The target is a bacterial phosphoesterase.

Target sequence: MRLGVISDTHDRVPAIEKAVEIFNASNVDAVLHCGDFVSPFALLPFKNLEAPLYAVFGNNDGETDGIARLFSSNGWILNQRPWSFSLDGKTIAMLHEPDGIDEMAESGNYDLIVFGHTHQKSFETRNKTMLVNPGEGCGWVKGTATLAIVDISPESCVFQTIE

Starting nanobody, numbered sequentially along its chain: DVQLVESGGGLVHPGGSLRLSCAASGRTLDIVSMGWFRQAPGKDREFVAAIRWKRGITYYADSVQGRFTISRDNDKNSVYLQMNSLKPEDTAVYYCAAKRKEYSGSSYYLEYYWGRGTQVTVSS

Predicted structure:
């Protein structure tokens, strides 16, 4: 199973448009957005995403009702963090803030944990669980916009620069 | 264009089951996914379930996870929604949808096609 992972896009529409192109070209099975979209209008480029979109709110998402309505009407799935679910037989947890991920990873209950908030890309494996922060989709805080392409079996995580 | 025809709606008691069907016809090549949305009176349309055409991966709204199962028949360009453990909150018009690539030269965009809907009523 191959997943696209992005986070912290912060209204940067051109970066989201490019990310959608990358995810479609990578033939991902789903895209996970770990929060901080900020405005509903910034989500419109995801209408061209071939794969289903799963997301959690981040700490800067103030237009929560508008975001939730847009998700529901476009067939995108949104929840409060933390959120865990099964996709194609794999157990995924989505967070925004990294609080509690050590305990979740050591539990052995998850195949993949994705998070954001820090704007710092990272990948590691603990007790069979992949932990991935895709970095920031906006590129404004750390200077480089990134996303991740994640394979669960066999395990791989490849970061790609957006732009 | 793509035409979508739903069937299988009806009235059922709480805890009951229904199976919805949707057949696609017309320009069915380049369909990326098919699925179901629903709309209750006075509410926005909401996602229910979908299946990716390429790998057959299914995905569900949280409110139906574990109760509803989507499946497909590629030879008939059809999807089915098995709805178990139905609740009054599941009462809605259910719409079949198909997401399709629409080409313009060497590029494309995605467009949704919609059926007319079928009524599901869960009431005692």

All structures and binding effects described here come from computation rather than measurement.

## Candidate 1: K99Y and Y108D

Together, K99Y and Y108D in CDR3 pushed predicted binding sharply downward, and the starting design remained the incumbent. K99 had hydrogen-bonded to the backbone of target L49, while Y108 had packed against target E50 and hydrogen-bonded to it. The variant could not be placed reliably on the target, and the pairing left each substitution's share unclear.

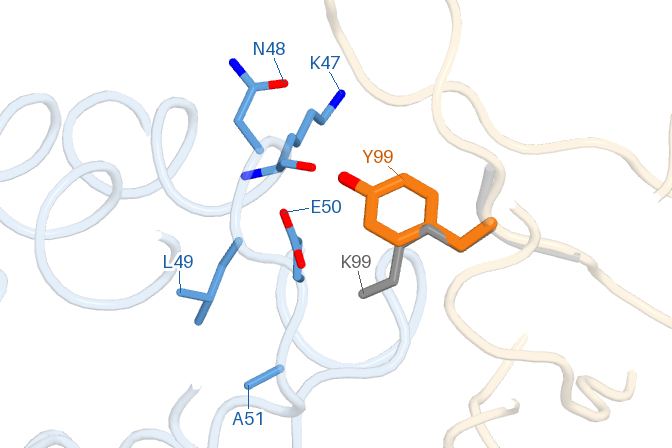
K99Y overlaid on the earlier pose, with the old side chain gray, the new one orange and target K47, N48, L49, E50 and A51 blue. Here and below, any dashes link polar atoms that lie close in one sampled model; the description keeps to bonds found in a majority of the models.

## Candidate 2: L110N

Predicted binding for the CDR3 variant L110N was far weaker than for the incumbent. Leucine had made a backbone hydrogen bond to target N48 and packed against N48 and E50. Asparagine hydrogen-bonded to the target backbone at K47, N48 and L49 but gave up the E50 packing. Those polar contacts apparently could not replace leucine's nonpolar fit.

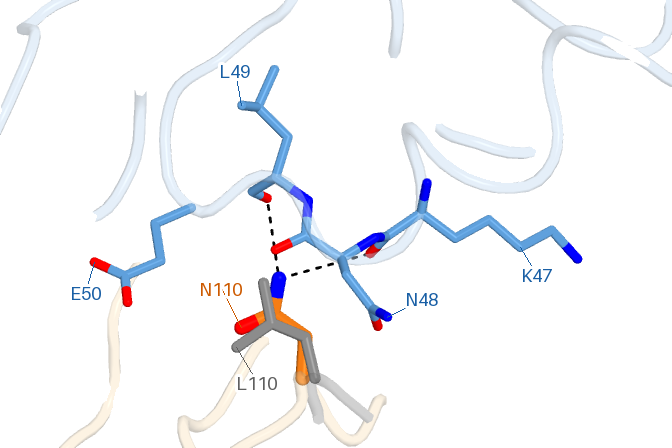
L110N beside target K47, N48, L49 and E50.

## Candidate 3: R52K and I57V

The binder bearing R52K and I57V in CDR2 was predicted to hold the target less well than the incumbent. R52 had hydrogen-bonded to the backbone of target V28 and D29 and packed against A51; lysine kept only the V28 bond. Valine lost I57's packing on target D29 and D88, merely grazing L87, and binder V32 lost its packing on target E50. Either shortened side chain could have been responsible.

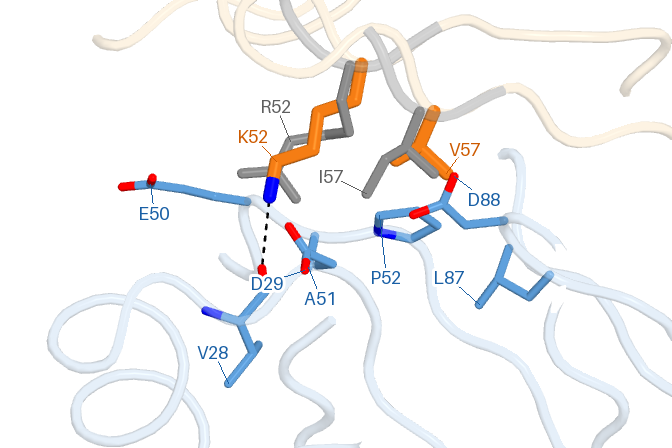
R52K and I57V near target V28, D29, A51, L87 and D88.

## Candidate 4: K99D

With K99D alone, the binder was expected to bind much less strongly. No trustworthy pose emerged. Aspartate's side chain cannot donate lysine's hydrogen bond to the backbone of target L49, and its negative charge may also have been unwelcome near target E50.

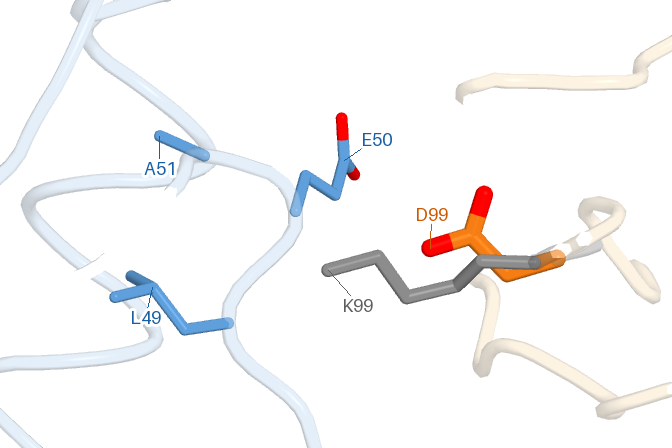
K99D overlaid on the earlier pose beside target L49, E50 and A51.

## Candidate 5: R52L

R52L moved predicted binding upward, and this candidate became the incumbent. Leucine gave up arginine's hydrogen bonds to the backbone of target V28 and D29 and packed against P52 instead of A51. A nonpolar side chain against the proline ring probably suited this spot better than a long, charged one, which is costly to strip of water.

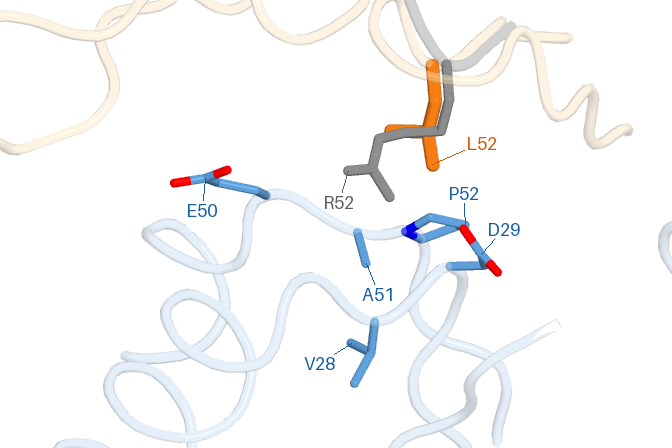
R52L among target V28, D29, A51 and P52.

## Candidate 6: R55M

Computed binding strength for the CDR2 variant R55M fell far below the incumbent's. Arginine had packed against target D29 and formed salt bridges with D29 and D88. Methionine, long but uncharged, only brushed D29, suggesting that this acidic patch needed a positive partner.

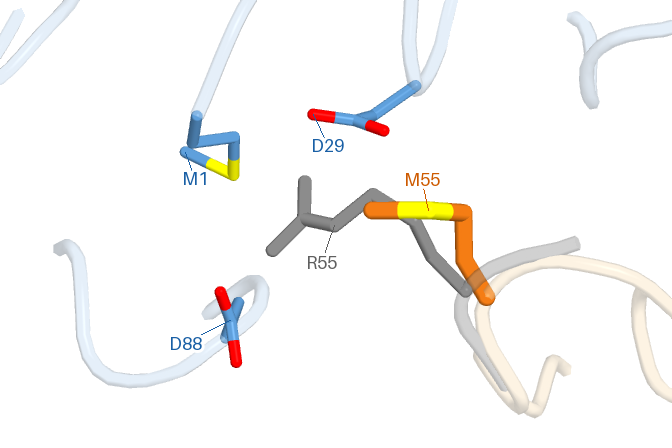
R55M beside target M1, D29 and D88.

## Candidate 7: Y59N and Y112F

The binder carrying Y59N in CDR2 and Y112F in CDR3 was modelled to bind about as well as the incumbent, which stayed in place. Asparagine kept Y59's packing on target P52 but lost I77. Phenylalanine, lacking a hydroxyl, lost Y112's hydrogen bond to the backbone of target K47 and lightly touched N74. Both lost contacts seemed dispensable, unless the substitutions offset each other.

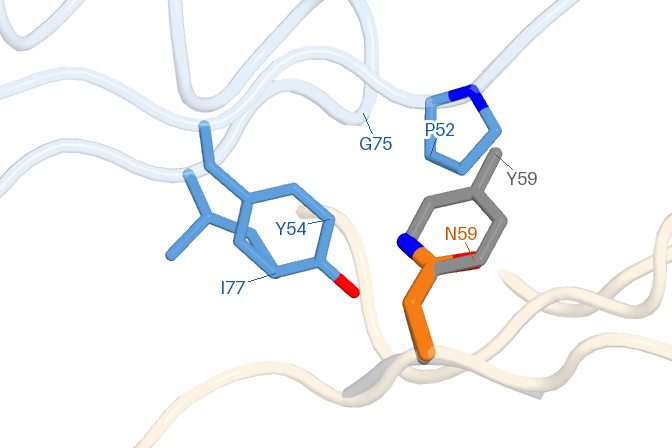
Y59N near target P52, Y54, G75 and I77.

## Candidate 8: L110S

Once given L110S, the binder was predicted to bind far less strongly. Serine still packed against target N48 but lost leucine's backbone hydrogen bond there and its packing on E50. Binder K99 gained a bond to the backbone of target K47, while Y112 switched from K47 to N74. As with asparagine, a polar residue seemed a poor substitute for leucine's hydrocarbon bulk.

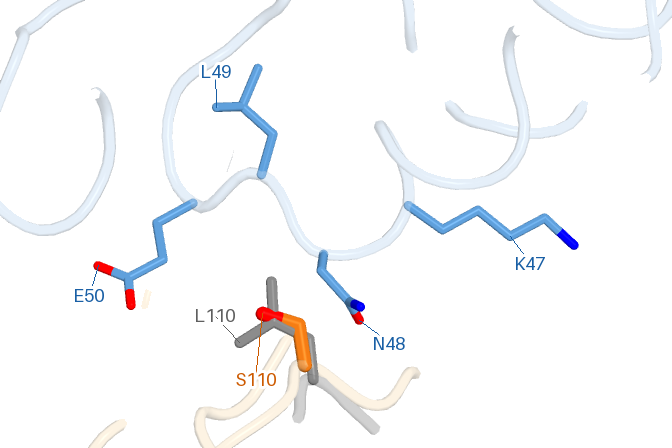
L110S beside target K47, N48, L49 and E50.

## Candidate 9: K101I

K101I in CDR3 lowered predicted binding. Lysine's salt bridge with target E50 gave way to a glancing contact, and binder Y108 stopped packing on E50 as well. New packing between binder L110 and target L49 did not compensate, so the charge pairing probably mattered.

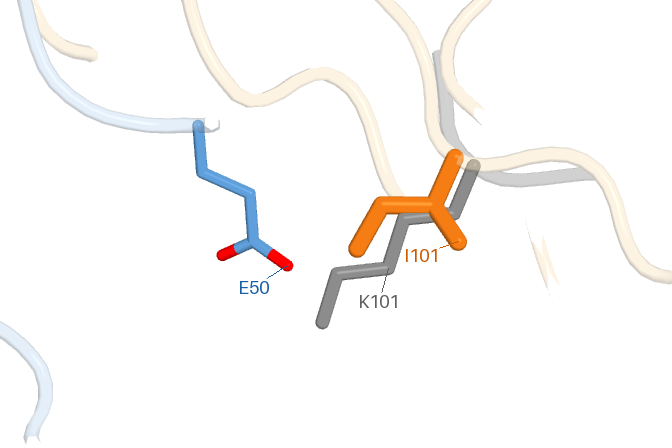
K101I beside target E50.

## Candidate 10: T58Y and Y59V

Expected binding for the CDR2 variant with T58Y and Y59V was much weaker than for the incumbent. Position 58 made no steady target contact before or after, and valine retained Y59's packing on target P52 and I77. However, binder R55 lost its salt bridge with target D88. The pair may have shifted the loop, though neither substitution could be singled out.

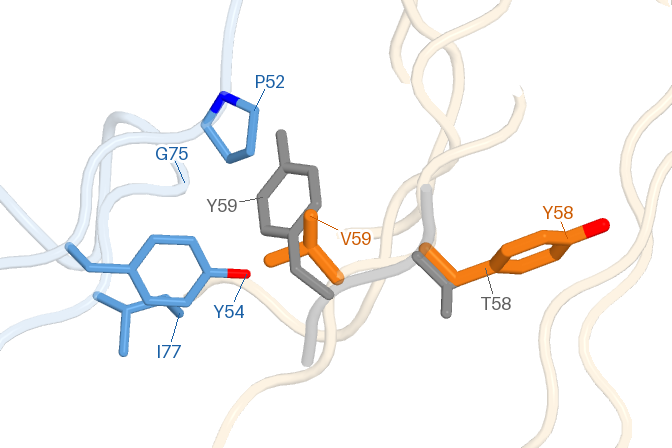
T58Y and Y59V, with target P52, Y54, G75 and I77.

## Candidate 11: K99H

The binder bearing K99H was predicted to grip the target far less well than the incumbent, and its placement was unreliable. Like tyrosine and aspartate, histidine lacks lysine's flexible reach and dependable positive charge. Either property might have sustained the hydrogen bond to the backbone of target L49.

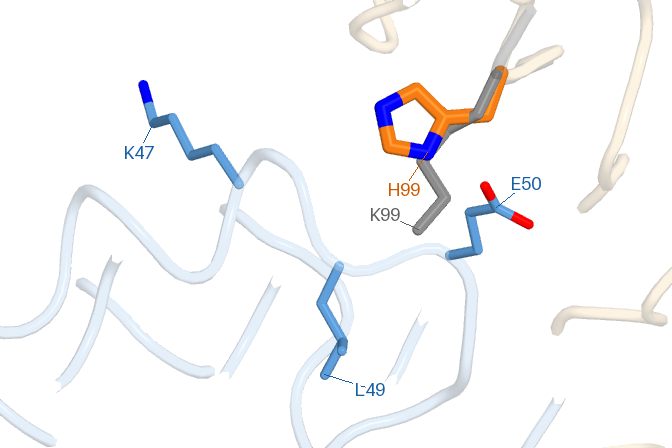
K99H overlaid on the earlier pose beside target K47, L49 and E50.

## Candidate 12: Y59H

With Y59H, the binder was expected to bind about as strongly, and the incumbent was retained. Histidine kept the packing on target P52 and exchanged I77 for target Y54. Binder L52 gained packing on target D29, and binder K99 a bond to the backbone of target E50. A smaller ring appeared to serve about equally well.

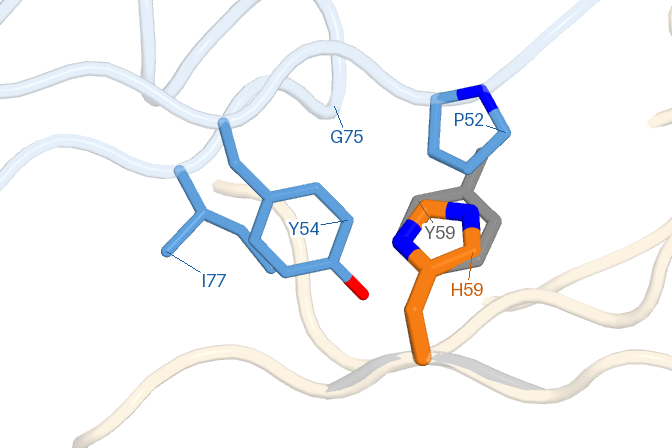
Y59H near target P52, Y54, G75 and I77.

## Candidate 13: L110Y

L110Y drove predicted binding steeply downward. Tyrosine kept leucine's contacts, added packing on target L49 and hydrogen-bonded to E50. Meanwhile, binder K101 lost its salt bridge with E50, and binder Y108 lost both its hydrogen bond and its packing there. The larger ring seemed to gain its contacts at its neighbors' expense.

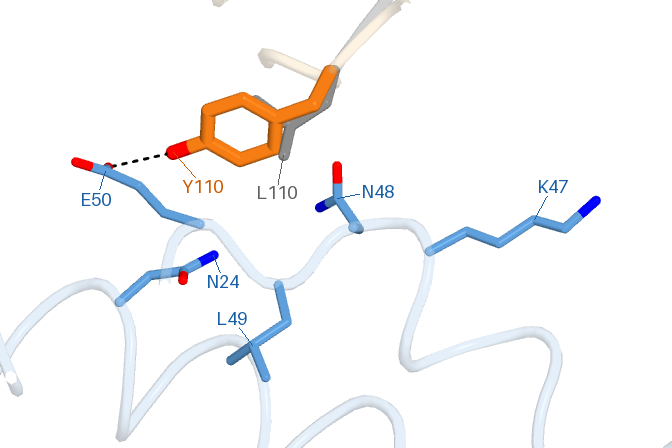
L110Y among target N24, K47, N48, L49 and E50.

## Candidate 14: S33Q and Y112F

Modelled binding for the variant with S33Q and Y112F was stronger than for the incumbent, and both substitutions were carried forward. In CDR1, S33 had made no steady target contact, whereas the longer glutamine hydrogen-bonded to the backbone of target E50. F112 again lost the bond to target K47 and only skimmed N74. Binder L52, K101 and L110 gained packing on target D29, E50 and L49, respectively. Glutamine's reach was a plausible explanation, but S33Q was never tested alone.

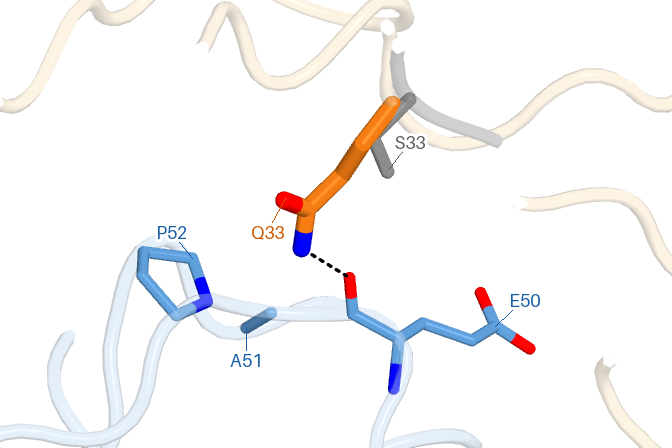
S33Q beside target E50, A51 and P52.

## Candidate 15: I57G and L110Y

The binder combining I57G and L110Y was computed to hold the target much less well than the incumbent. No dependable pose was found. Glycine removed the side chain that had packed on target D29, and tyrosine replaced a leucine resting against target N48, L49 and E50. L110Y had already fared badly alone, so the effect of I57G remained unknown.

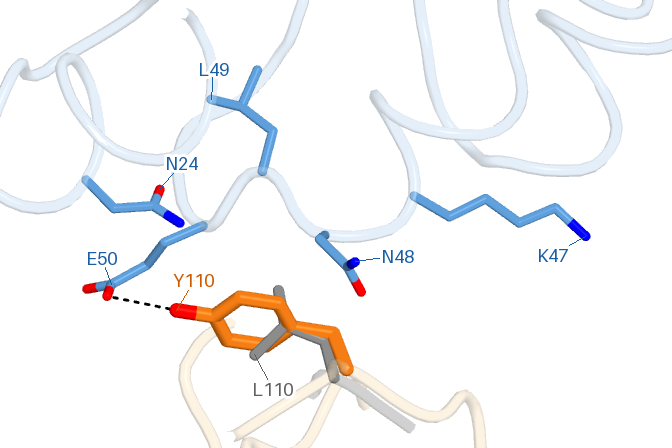
L110Y with target N24, K47, N48, L49 and E50.

## Candidate 16: Y108M

Given Y108M, the binder was predicted to bind about as strongly, and the substitution was not kept. Tyrosine had hydrogen-bonded to target N24 and E50 and packed on E50. Methionine made only faint contact with N24, N48 and E50, suggesting that tyrosine's contacts contributed little on balance.

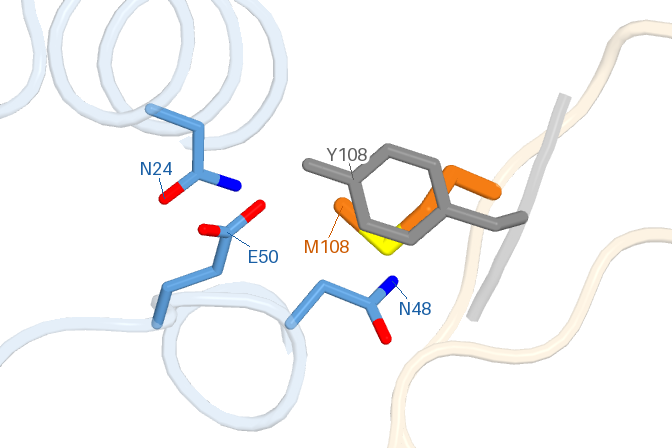
Y108M near target N24, N48 and E50.

## Candidate 17: K54R

K54R in CDR2 raised predicted binding and was adopted. In the incumbent, lysine had made only marginal contact with target N27. Arginine packed against N27, hydrogen-bonded to the backbone of N27 and V28, and formed a salt bridge with D29. Binder I57 also regained packing on target D88. Arginine's broad guanidinium group can engage several acceptors at once, which probably suited this patch.

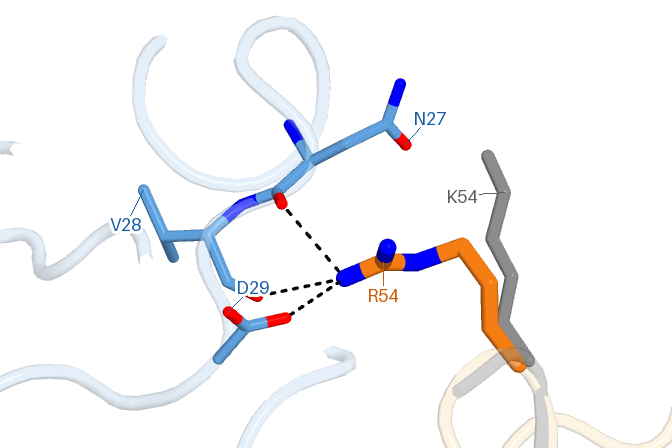
K54R beside target N27, V28 and D29.

## The resulting design

The best design was candidate 17, carrying S33Q, R52L, K54R and Y112F. Its predicted binding was far stronger than the starting design's, and its interface was modelled with confidence.

Final sequence: DVQLVESGGGLVHPGGSLRLSCAASGRTLDIVQMGWFRQAPGKDREFVAAILWRRGITYYADSVQGRFTISRDNDKNSVYLQMNSLKPEDTAVYYCAAKRKEYSGSSYYLEFYWGRGTQVTVSS

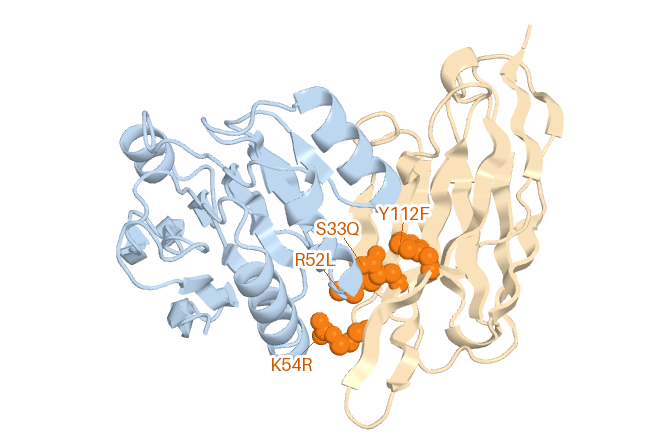
The final complex, with the target pale blue, the binder pale orange and side chains that differ from the start shown as orange spheres.

## What the predictions favored

At the target's acidic D29 and D88 patch, the predictions favored arginine at binder positions 54 and 55. Beside target P52, they preferred nonpolar leucine to arginine at binder position 52. Binder I57 packed against the acidic patch, but was only ever shortened alongside other substitutions.

Along target N48 to E50, they favored binder K99 for the backbone hydrogen bond, K101 for the salt bridge and L110 for compact nonpolar packing. Binder Q33 added a backbone hydrogen bond there, though its benefit was seen only together with F112.

Binder positions 59 and 108 tolerated histidine and methionine, respectively, without predicted gain. In the binder's framework, F37 and F47 lay against the target's S72 to I77 stretch and D62 hydrogen-bonded to target N79, but their importance went untested.

The predictions argued against removing the positive charge at binder positions 55, 99 or 101, and against polar or bulkier replacements for L110. Extra hydrogen bonds did not help when they came at the cost of nonpolar packing or a neighbor's salt bridge.